The target is the TonB C-terminal domain-containing protein from Flavobacterium.

Target sequence: MLKKFLFSVVFSMAFTMACIAQETETVQNPTSVAENAVAVFPKFQGGDHKLSLNKYAMKHYVIPNGFQGKGVLIVDFTIDTKGKVKNIRVINDLGYGSAESAIKLLKKMPRWTPAYNAKGEPIEFINQLKITMSNLSQPVQH

Starting minibinder sequence: QYEKYLDEMEGYPNAEVDFEDPDGNRYRLEKNRLSPNRVRFRLYIVERDGRQYLLEFEWDDPAAQ

Backbone model:
Amino acid sequence: MLKKFLFSVVFSMAFTMACIAQETETVQNPTSVAENAVAVFPKFQGGDHKLSLNKYAMKHYVIPNGFQGKGVLIVDFTIDTKGKVKNIRVINDLGYGSAESAIKLLKKMPRWTPAYNAKGEPIEFINQLKITMSNLSQPVQH
Amino acid sequence: QYEKYLDEMEGYPNAEVDFEDPDGNRYRLEKNRLSPNRVRFRLYIVERDGRQYLLEFEWDDPAAQ
């Protein structure tokens, strides 16, 4: 029987304005080459490159039928200078079609706003999708 | 189907909702702000005859703190 949970809403006025005001950081490529300085991070539909990716994944990821895995699905992808997703690389696959489902999700993404350097030129950016997935129907093995 | 709940939750640091789809699968979506710079979403899925799954997403915002 499904337990009914009370809808809980806690307002926090402290998070409304300060979270985005000074969000500029240098992001290094996975290689040790540091010459690709990011002045403006990529955006997806006007949103932050991590938050918007996670919201898109939450909305669109499909658990494959019969998934029996547990762990962290990790997929790298590149946002090119035109904002297109390319170079999708599975770093950690949980099997059962879980990585394939993530690849389908990434391939369907609309164009991003690319990253830019300090000269205002678009640059490639490597982003990462992480989804923790568990089959809760089975006991944890030791 | 749960896209609307994600949009409704944007204004809240913590929230949760239960819902069903037309196939009889049941869901619980939880949002928890873990710190000023980190939020976690959990989607619990209970399929019609007992299979249960958890999807979990964490967002780290590079903080200017």
């Amino acid at each position: 029987m499904l337990k009914k949970f009370l809808f809980s809403v806690v307002f926090s006025m402290a998070f409304t304005m300060a979270c985005i005001a000074q969000e500029t950081e240098t992001v290094q490529n996975p290689t040790s080459v540091a010459e690709n300085a990011v002045a403006v991070f990529p955006k997806f539909q006007g949103g932050d490159h991590k938050l918007s990716l996670n919201k898109y994944a939450m909305k669109h990821y499909v658990i494959p039928n019969g998934f029996q895995g547990k762990g962290v699905l990790i997929v790298d992808f590149t946002i090119d200078t035109k904002g297109k997703v390319k170079n999708i690389r599975v770093i950690n696959d949980l099997g059962y079609g879980s990585a394939e489902s993530a690849i389908k999700l990434l391939k369907k993404m609309p164009r991003w706003t690319p990253a830019y350097n300090a000269k205002g030129e678009p640059i490639e950016f490597i982003n990462q999708l992480k989804i923790t997935m568990s089959n809760l129907s089975q006991p944890v093995q030791h | 189907q749960y896209e609307k709940y994600l949009d409704e939750m944007e204004g809240y640091p913590n929230a949760e909702v239960d819902f069903e789809d037309p196939d009889g699968n049941r869901y619980r979506l939880e949002k928890n702000r873990l710190s000023p710079n980190r939020v976690r979403f959990r989607l619990y899925i209970v399929e019609r005859d007992g299979r249960q799954y958890l999807l979990e997403f964490e967002w780290d915002d590079p903080a200017a703190q």

All structures and binding effects described here are predicted by computation, and none has been measured.

## Candidate 1: L55F

With L55F, in the binder's fourth strand, the modelled interface deteriorates. Leu55 rests against the target's Ile63 and Met133, whereas the phenylalanine variant cannot be placed reliably on the target. Both side chains are hydrophobic, so the likely difficulty is the size and rigidity of the ring. The starting design remains the incumbent.

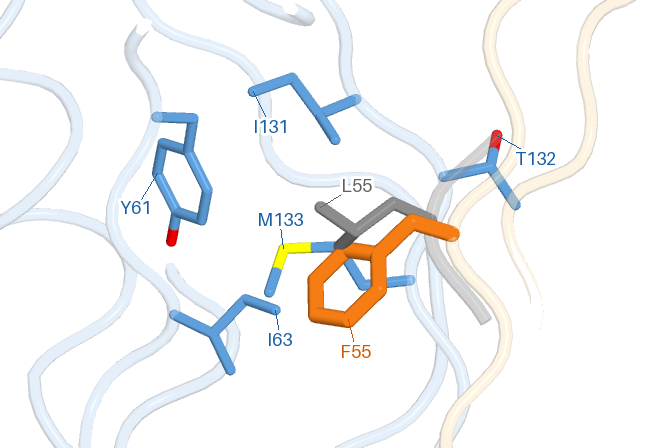
L55F, with the old side chain in gray, the new one in orange, and target residues including Ile63, Ile131 and Met133 in blue. Here and below, any dashes link polar atoms that lie close in one sampled model; some don't hold up in repeat predictions, and the text doesn't count them.

## Candidate 2: W59F

W59F, farther along the same strand, improves the modelled interface greatly. The tryptophan lay against target Leu51 alone; phenylalanine also reaches Lys50 and Asn54 on that helix. The binder shifts, bringing its Leu55 against target Ile131 while its Gln52 loses a backbone hydrogen bond to target Ser137. The smaller ring may let the strand settle more snugly. This candidate becomes the incumbent.

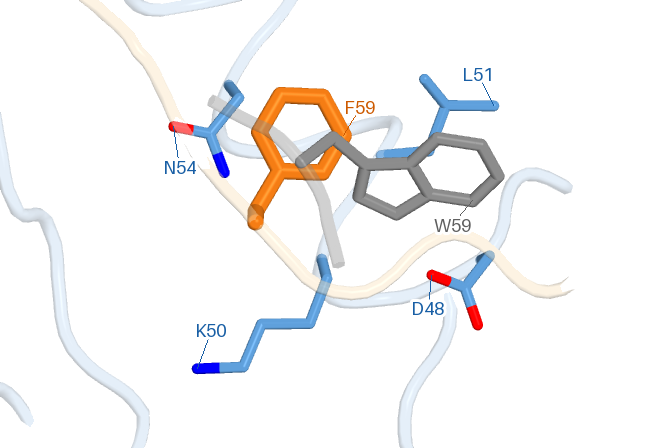
W59F beside target Asp48, Lys50, Leu51 and Asn54.

## Candidate 3: E56Q+D61Y

Under E56Q+D61Y, the modelled interface deteriorates sharply. In the fourth strand, Gln56 keeps the glutamate's backbone hydrogen bond and packing with target Thr132. In the following loop, Asp61 only grazed target Leu51, and Tyr61 now lies against target Asp48. Binder Gln52 regains its bond to Ser137, but Leu55 parts from target Ile131. That lost packing may matter, although the pair alone cannot show which edit is responsible.

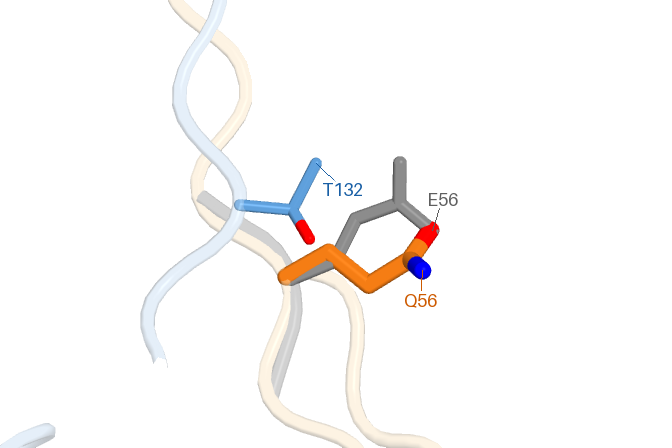
E56Q next to target Thr132.

## Candidate 4: D61Y

D61Y on its own makes the modelled interface deteriorate markedly. The tyrosine turns a glancing contact with target Leu51 into fuller packing, and binder Gln52 and Glu58 gain backbone hydrogen bonds to target Ser137 and Asn54, respectively. These apparent gains do not explain the result, but in this background the edit is harmful even without E56Q.

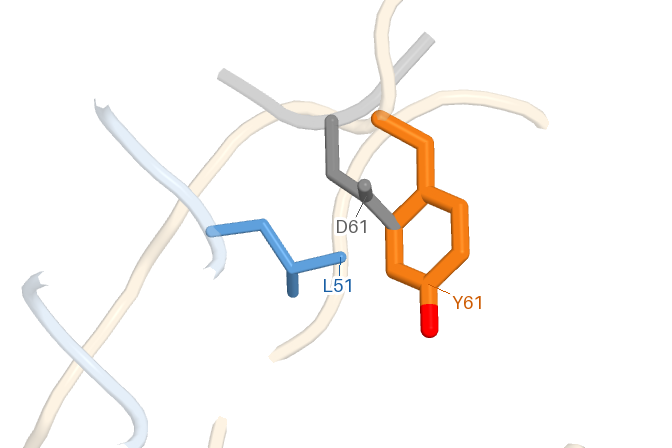
D61Y alongside target Leu51.

## Candidate 5: Y53S

The edit is Y53S, in the fourth strand, and the modelled interface deteriorates severely. Tyr53 spreads across the target's Ile63, Phe67 and Asn135, while serine merely brushes Ile63, Ser134 and Leu136. A small polar side chain presumably leaves this largely hydrophobic patch uncovered, and the return of the bond between binder Gln52 and target Ser137 does not compensate.

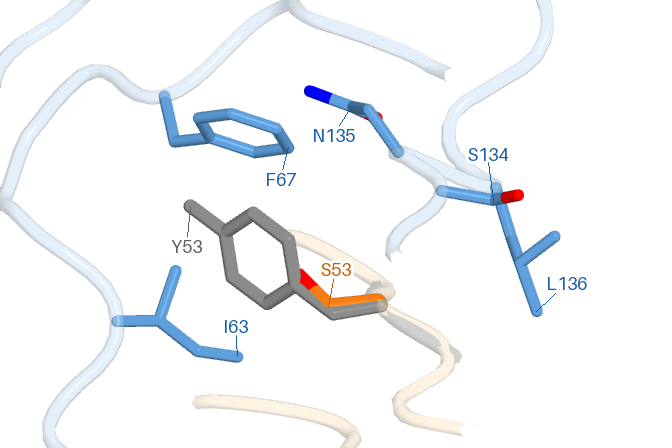
Y53S among target Ile63, Phe67, Ser134, Asn135 and Leu136.

## Candidate 6: L55Y

L55Y brings a large deterioration in the modelled interface. The incumbent's Leu55 nestles among target Ile63, Ile131 and Met133; with tyrosine, no dependable binding arrangement emerges. Taken with L55F, this suggests a site that accommodates a branched aliphatic chain better than an aromatic ring. Burying a hydroxyl could add a further cost.

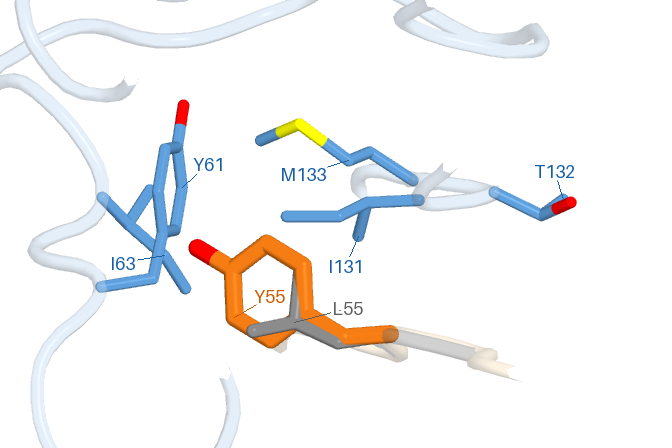
L55Y superimposed on the earlier design's pose, near target Tyr61, Ile63, Ile131 and Met133.

## Candidate 7: I45L+F57D

When I45L+F57D alters the third and fourth strands, the modelled interface deteriorates greatly. Binder Phe57 lay against target Ala57, Met58 and Ile131, and binder Ile45 just reached target Ile63. Neither replacement holds a lasting contact, and the binder adopts a different placement. A charge in place of a ring on a nonpolar surface is the more plausible cause, though neither edit is tested alone.

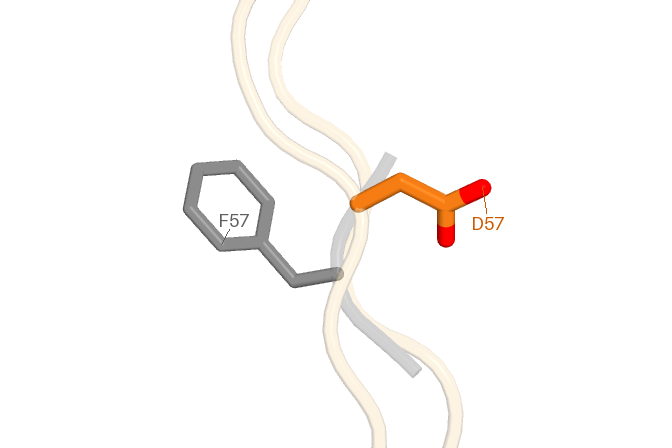
F57D, with the earlier binder superimposed on the candidate's pose.

## Candidate 8: Y53M+L55V

Y53M+L55V causes the modelled interface to deteriorate steeply. The original side chains together cover the target's Ile63, Phe67, Ile131 and Met133, but the variant's position is too uncertain to assign contacts. Methionine lacks the flat face of tyrosine and valine has less reach than leucine, so hydrophobic character alone seems insufficient for this pair.

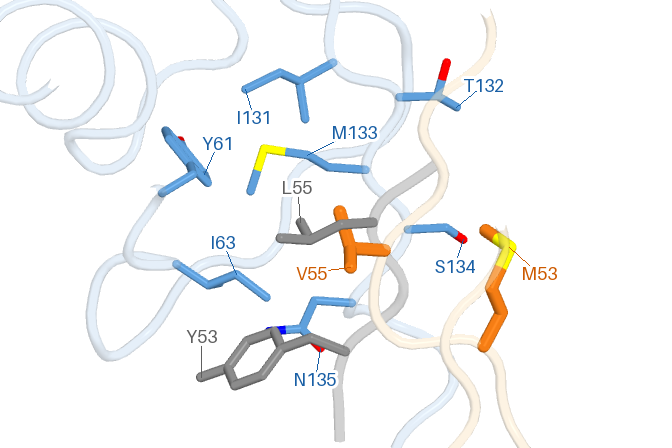
Y53M+L55V with target residues including Ile63, Ile131, Met133 and Asn135.

## Candidate 9: E56L+D61W

With E56L+D61W, the modelled interface deteriorates by a wide margin. Binder Glu56 paired with target Thr132 and binder Asp61 skimmed target Leu51, whereas the variant has no trustworthy placement. Both edits exchange an acid for a hydrophobic group, which may be unfavorable near solvent, but their effects cannot be separated.

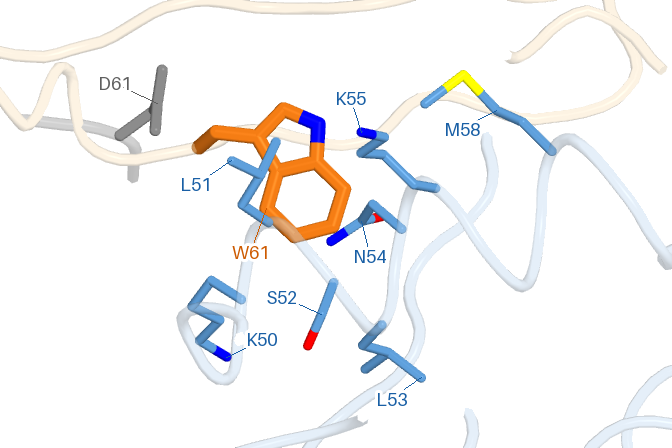
D61W overlaid on the earlier design's pose, with target residues including Lys50, Leu51, Asn54 and Lys55.

## Candidate 10: L6Y

After L6Y, in the binder's first helix, the modelled interface deteriorates substantially. Leu6 sits against target Met58 and Lys59. Tyrosine keeps these partners and adds Lys55, and binder Gln52 recovers its bond to target Ser137. The contacts give no clear reason for the decline; the larger ring may simply fit poorly between the helices.

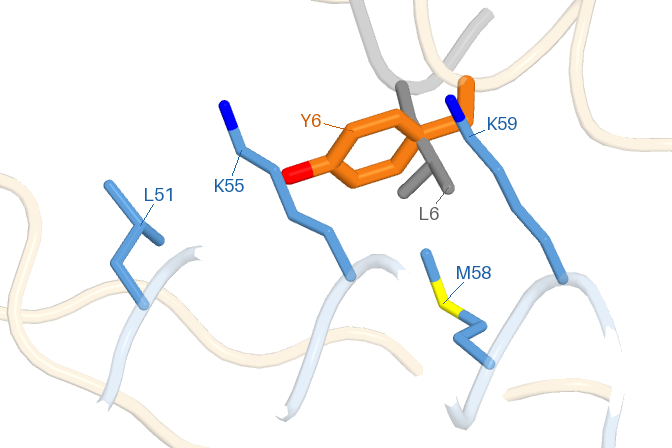
L6Y facing target Leu51, Lys55, Met58 and Lys59.

## Candidate 11: Y2L+E56Q

Y2L+E56Q improves the modelled interface. In the first helix, Leu2 retains the tyrosine's packing against target Met58 and Lys59 but gives up its hydrogen bond to the Met58 backbone. Gln56 meets target Thr132 just as glutamate did, as expected for pairing through the main chain. A more compact helix residue or the removal of a charge could help, but the contacts do not settle the matter. Both edits join W59F in the incumbent.

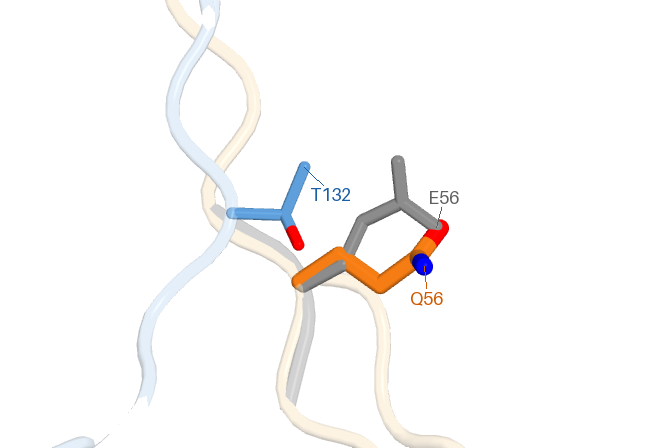
E56Q at target Thr132, with the earlier binder overlaid on the candidate's pose.

## Candidate 12: Y5M+Y53M

Y5M+Y53M produces a severe deterioration of the modelled interface. Binder position 5, in the first helix, has no persistent target contact before or after. Met53 leaves the patch that tyrosine covered and only grazes target Thr132 and Ser134. As the binder shifts, its Leu2 loses target Met58, and its Tyr44 packing and Gln52 backbone bond with target Leu136 disappear. New contacts from Gln52 to target Asn135 and from Leu55 to target Tyr61 do not make up the difference. Loss of the Tyr53 ring is the likelier cause.

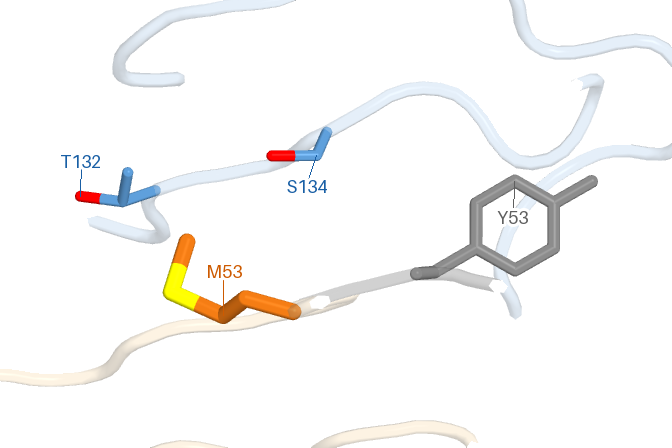
Y53M near target Thr132 and Ser134, with the earlier binder aligned to the candidate's pose.

## Candidate 13: Y5H+Y44F

Y5H+Y44F leaves the modelled interface essentially unchanged. His5, like the tyrosine before it, has no regular partner on the target. In the third strand, Phe44 lies against target Leu136 as Tyr44 did, which suggests that the hydroxyl contributes little there. Neither edit is carried forward.

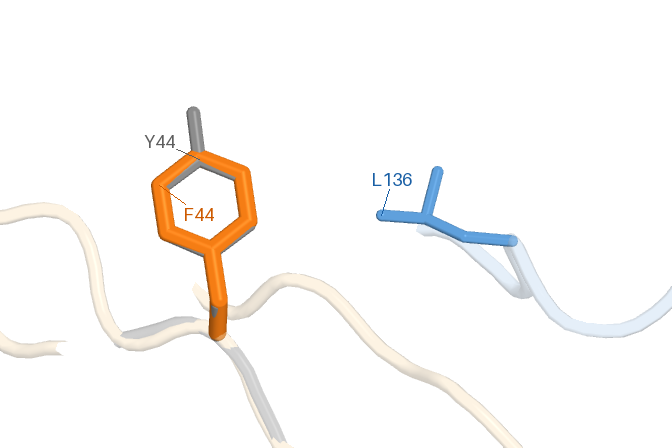
Y44F beside target Leu136.

## Candidate 14: L29N+F59T

Given L29N+F59T, the modelled interface deteriorates heavily. Leu29, in the binder's second strand, lightly touched target Met58, while Phe59 covered target Lys50, Leu51 and Asn54. The variant yields no reliable bound arrangement. Threonine is probably too small to replace the ring, and a polar residue at 29 might disturb the binder's own packing; either or both could be responsible.

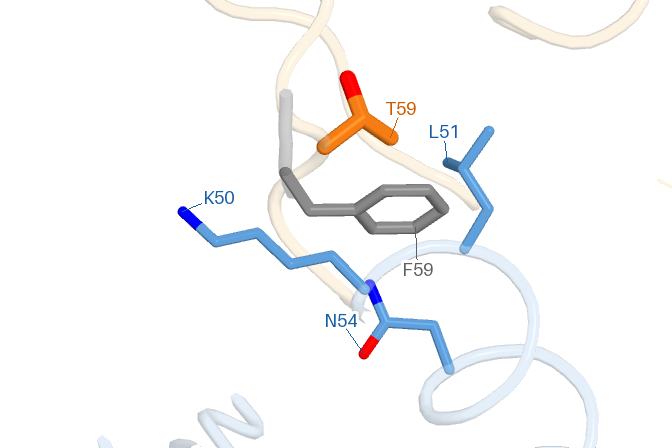
F59T with target Lys50, Leu51 and Asn54.

## Candidate 15: E8Y+Y53L

The edits are E8Y+Y53L, and the modelled interface deteriorates sharply. Binder helix position 8 makes no sustained target contact with either side chain. Leu53 only skims target Ser134 and Leu136, and the binder shifts, again losing the Leu2 contact with target Met58 and the Tyr44 packing and Gln52 bond with target Leu136. The resemblance to the Y5M+Y53M candidate suggests that Tyr53 helps hold the whole binder in position.

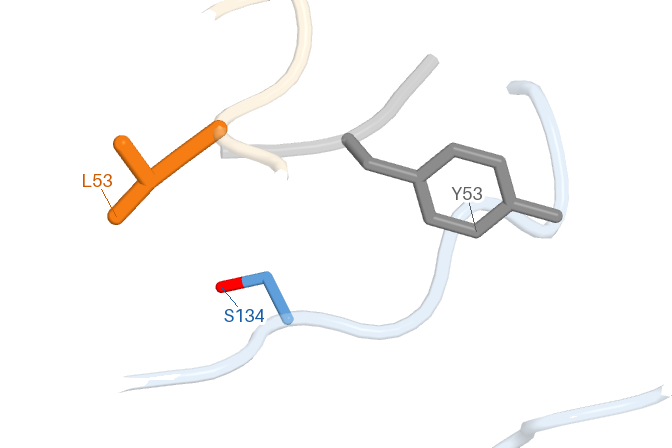
Y53L near target Ser134, with the earlier binder superimposed on the candidate's pose.

## Candidate 16: E10D+D61Y

With E10D+D61Y, the modelled interface improves. Asp10, in the first helix, keeps the salt bridge to target Lys55 on a shorter side chain. Tyr61 lies against both target Asp48 and Leu51, where aspartate scarcely reached Leu51. Binder Leu6 also gains contact with target Lys59, and binder Phe41 with target Leu51.

D61Y was strongly unfavorable earlier, both alone and with E56Q, so its effect appears to depend on context. The shorter acid at 10, or the leucine now at 2, may allow a better fit, but no variant isolates the cause. Both edits enter the incumbent.

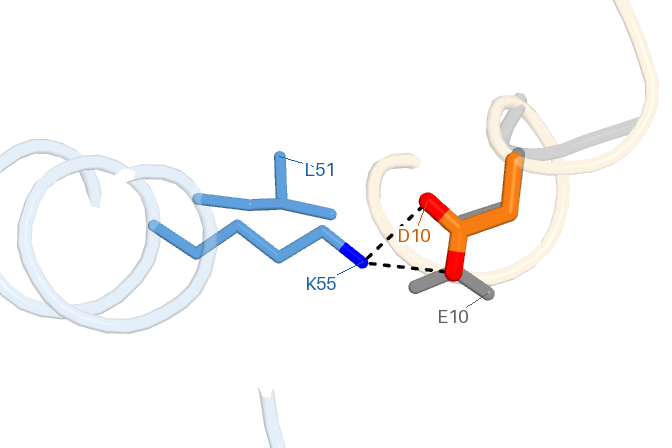
E10D alongside target Leu51 and Lys55.

## What the target asks of a binder

The best design overall carries Y2L+E10D+E56Q+W59F+D61Y. Its modelled interface is greatly improved over the start and is predicted with confidence.

Final sequence: QLEKYLDEMDGYPNAEVDFEDPDGNRYRLEKNRLSPNRVRFRLYIVERDGRQYLLQFEFDYPAAQ

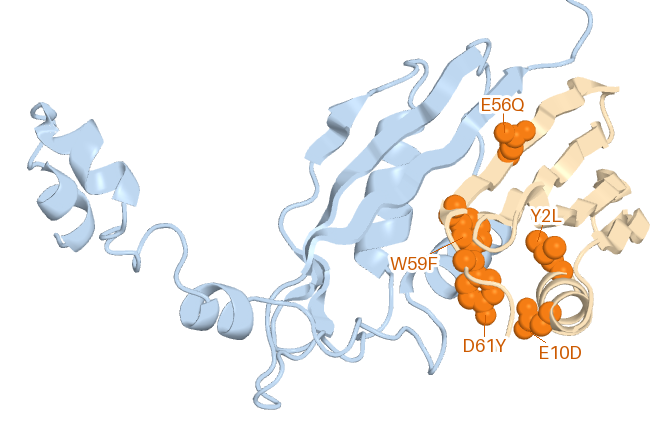
The whole final complex, with the target in pale blue, the binder in pale orange, and side chains that differ from the start as orange spheres.

The predictions favor a binder strand that pairs through the backbone of positions 52, 54 and 56 with the target's Thr132 to Ser137 stretch, and that presents closely fitted side chains at the alternating positions. These are Tyr53 over target Ile63 and Phe67, Leu55 among target Ile63, Ile131 and Met133, Phe57 against target Ala57, Met58 and Ile131, and phenylalanine in preference to tryptophan at 59, beside target Leu51.

Around this strand, the favored design sets leucines 2 and 6 against target Met58 and Lys59, and acids at 3, 7 and 10 opposite target Lys59 and Lys55. Either tyrosine or phenylalanine appears to serve at binder position 44, while Tyr61 is favored only in the company of the other final edits.

The predictions argue against aromatic rings at binder positions 6 and 55, against serine, methionine or leucine at 53, and, on the evidence of paired edits, against small polar or charged residues at 57 and 59. They favor side chains matched to each site in size and shape, since added contacts alone do not reliably improve the modelled interface.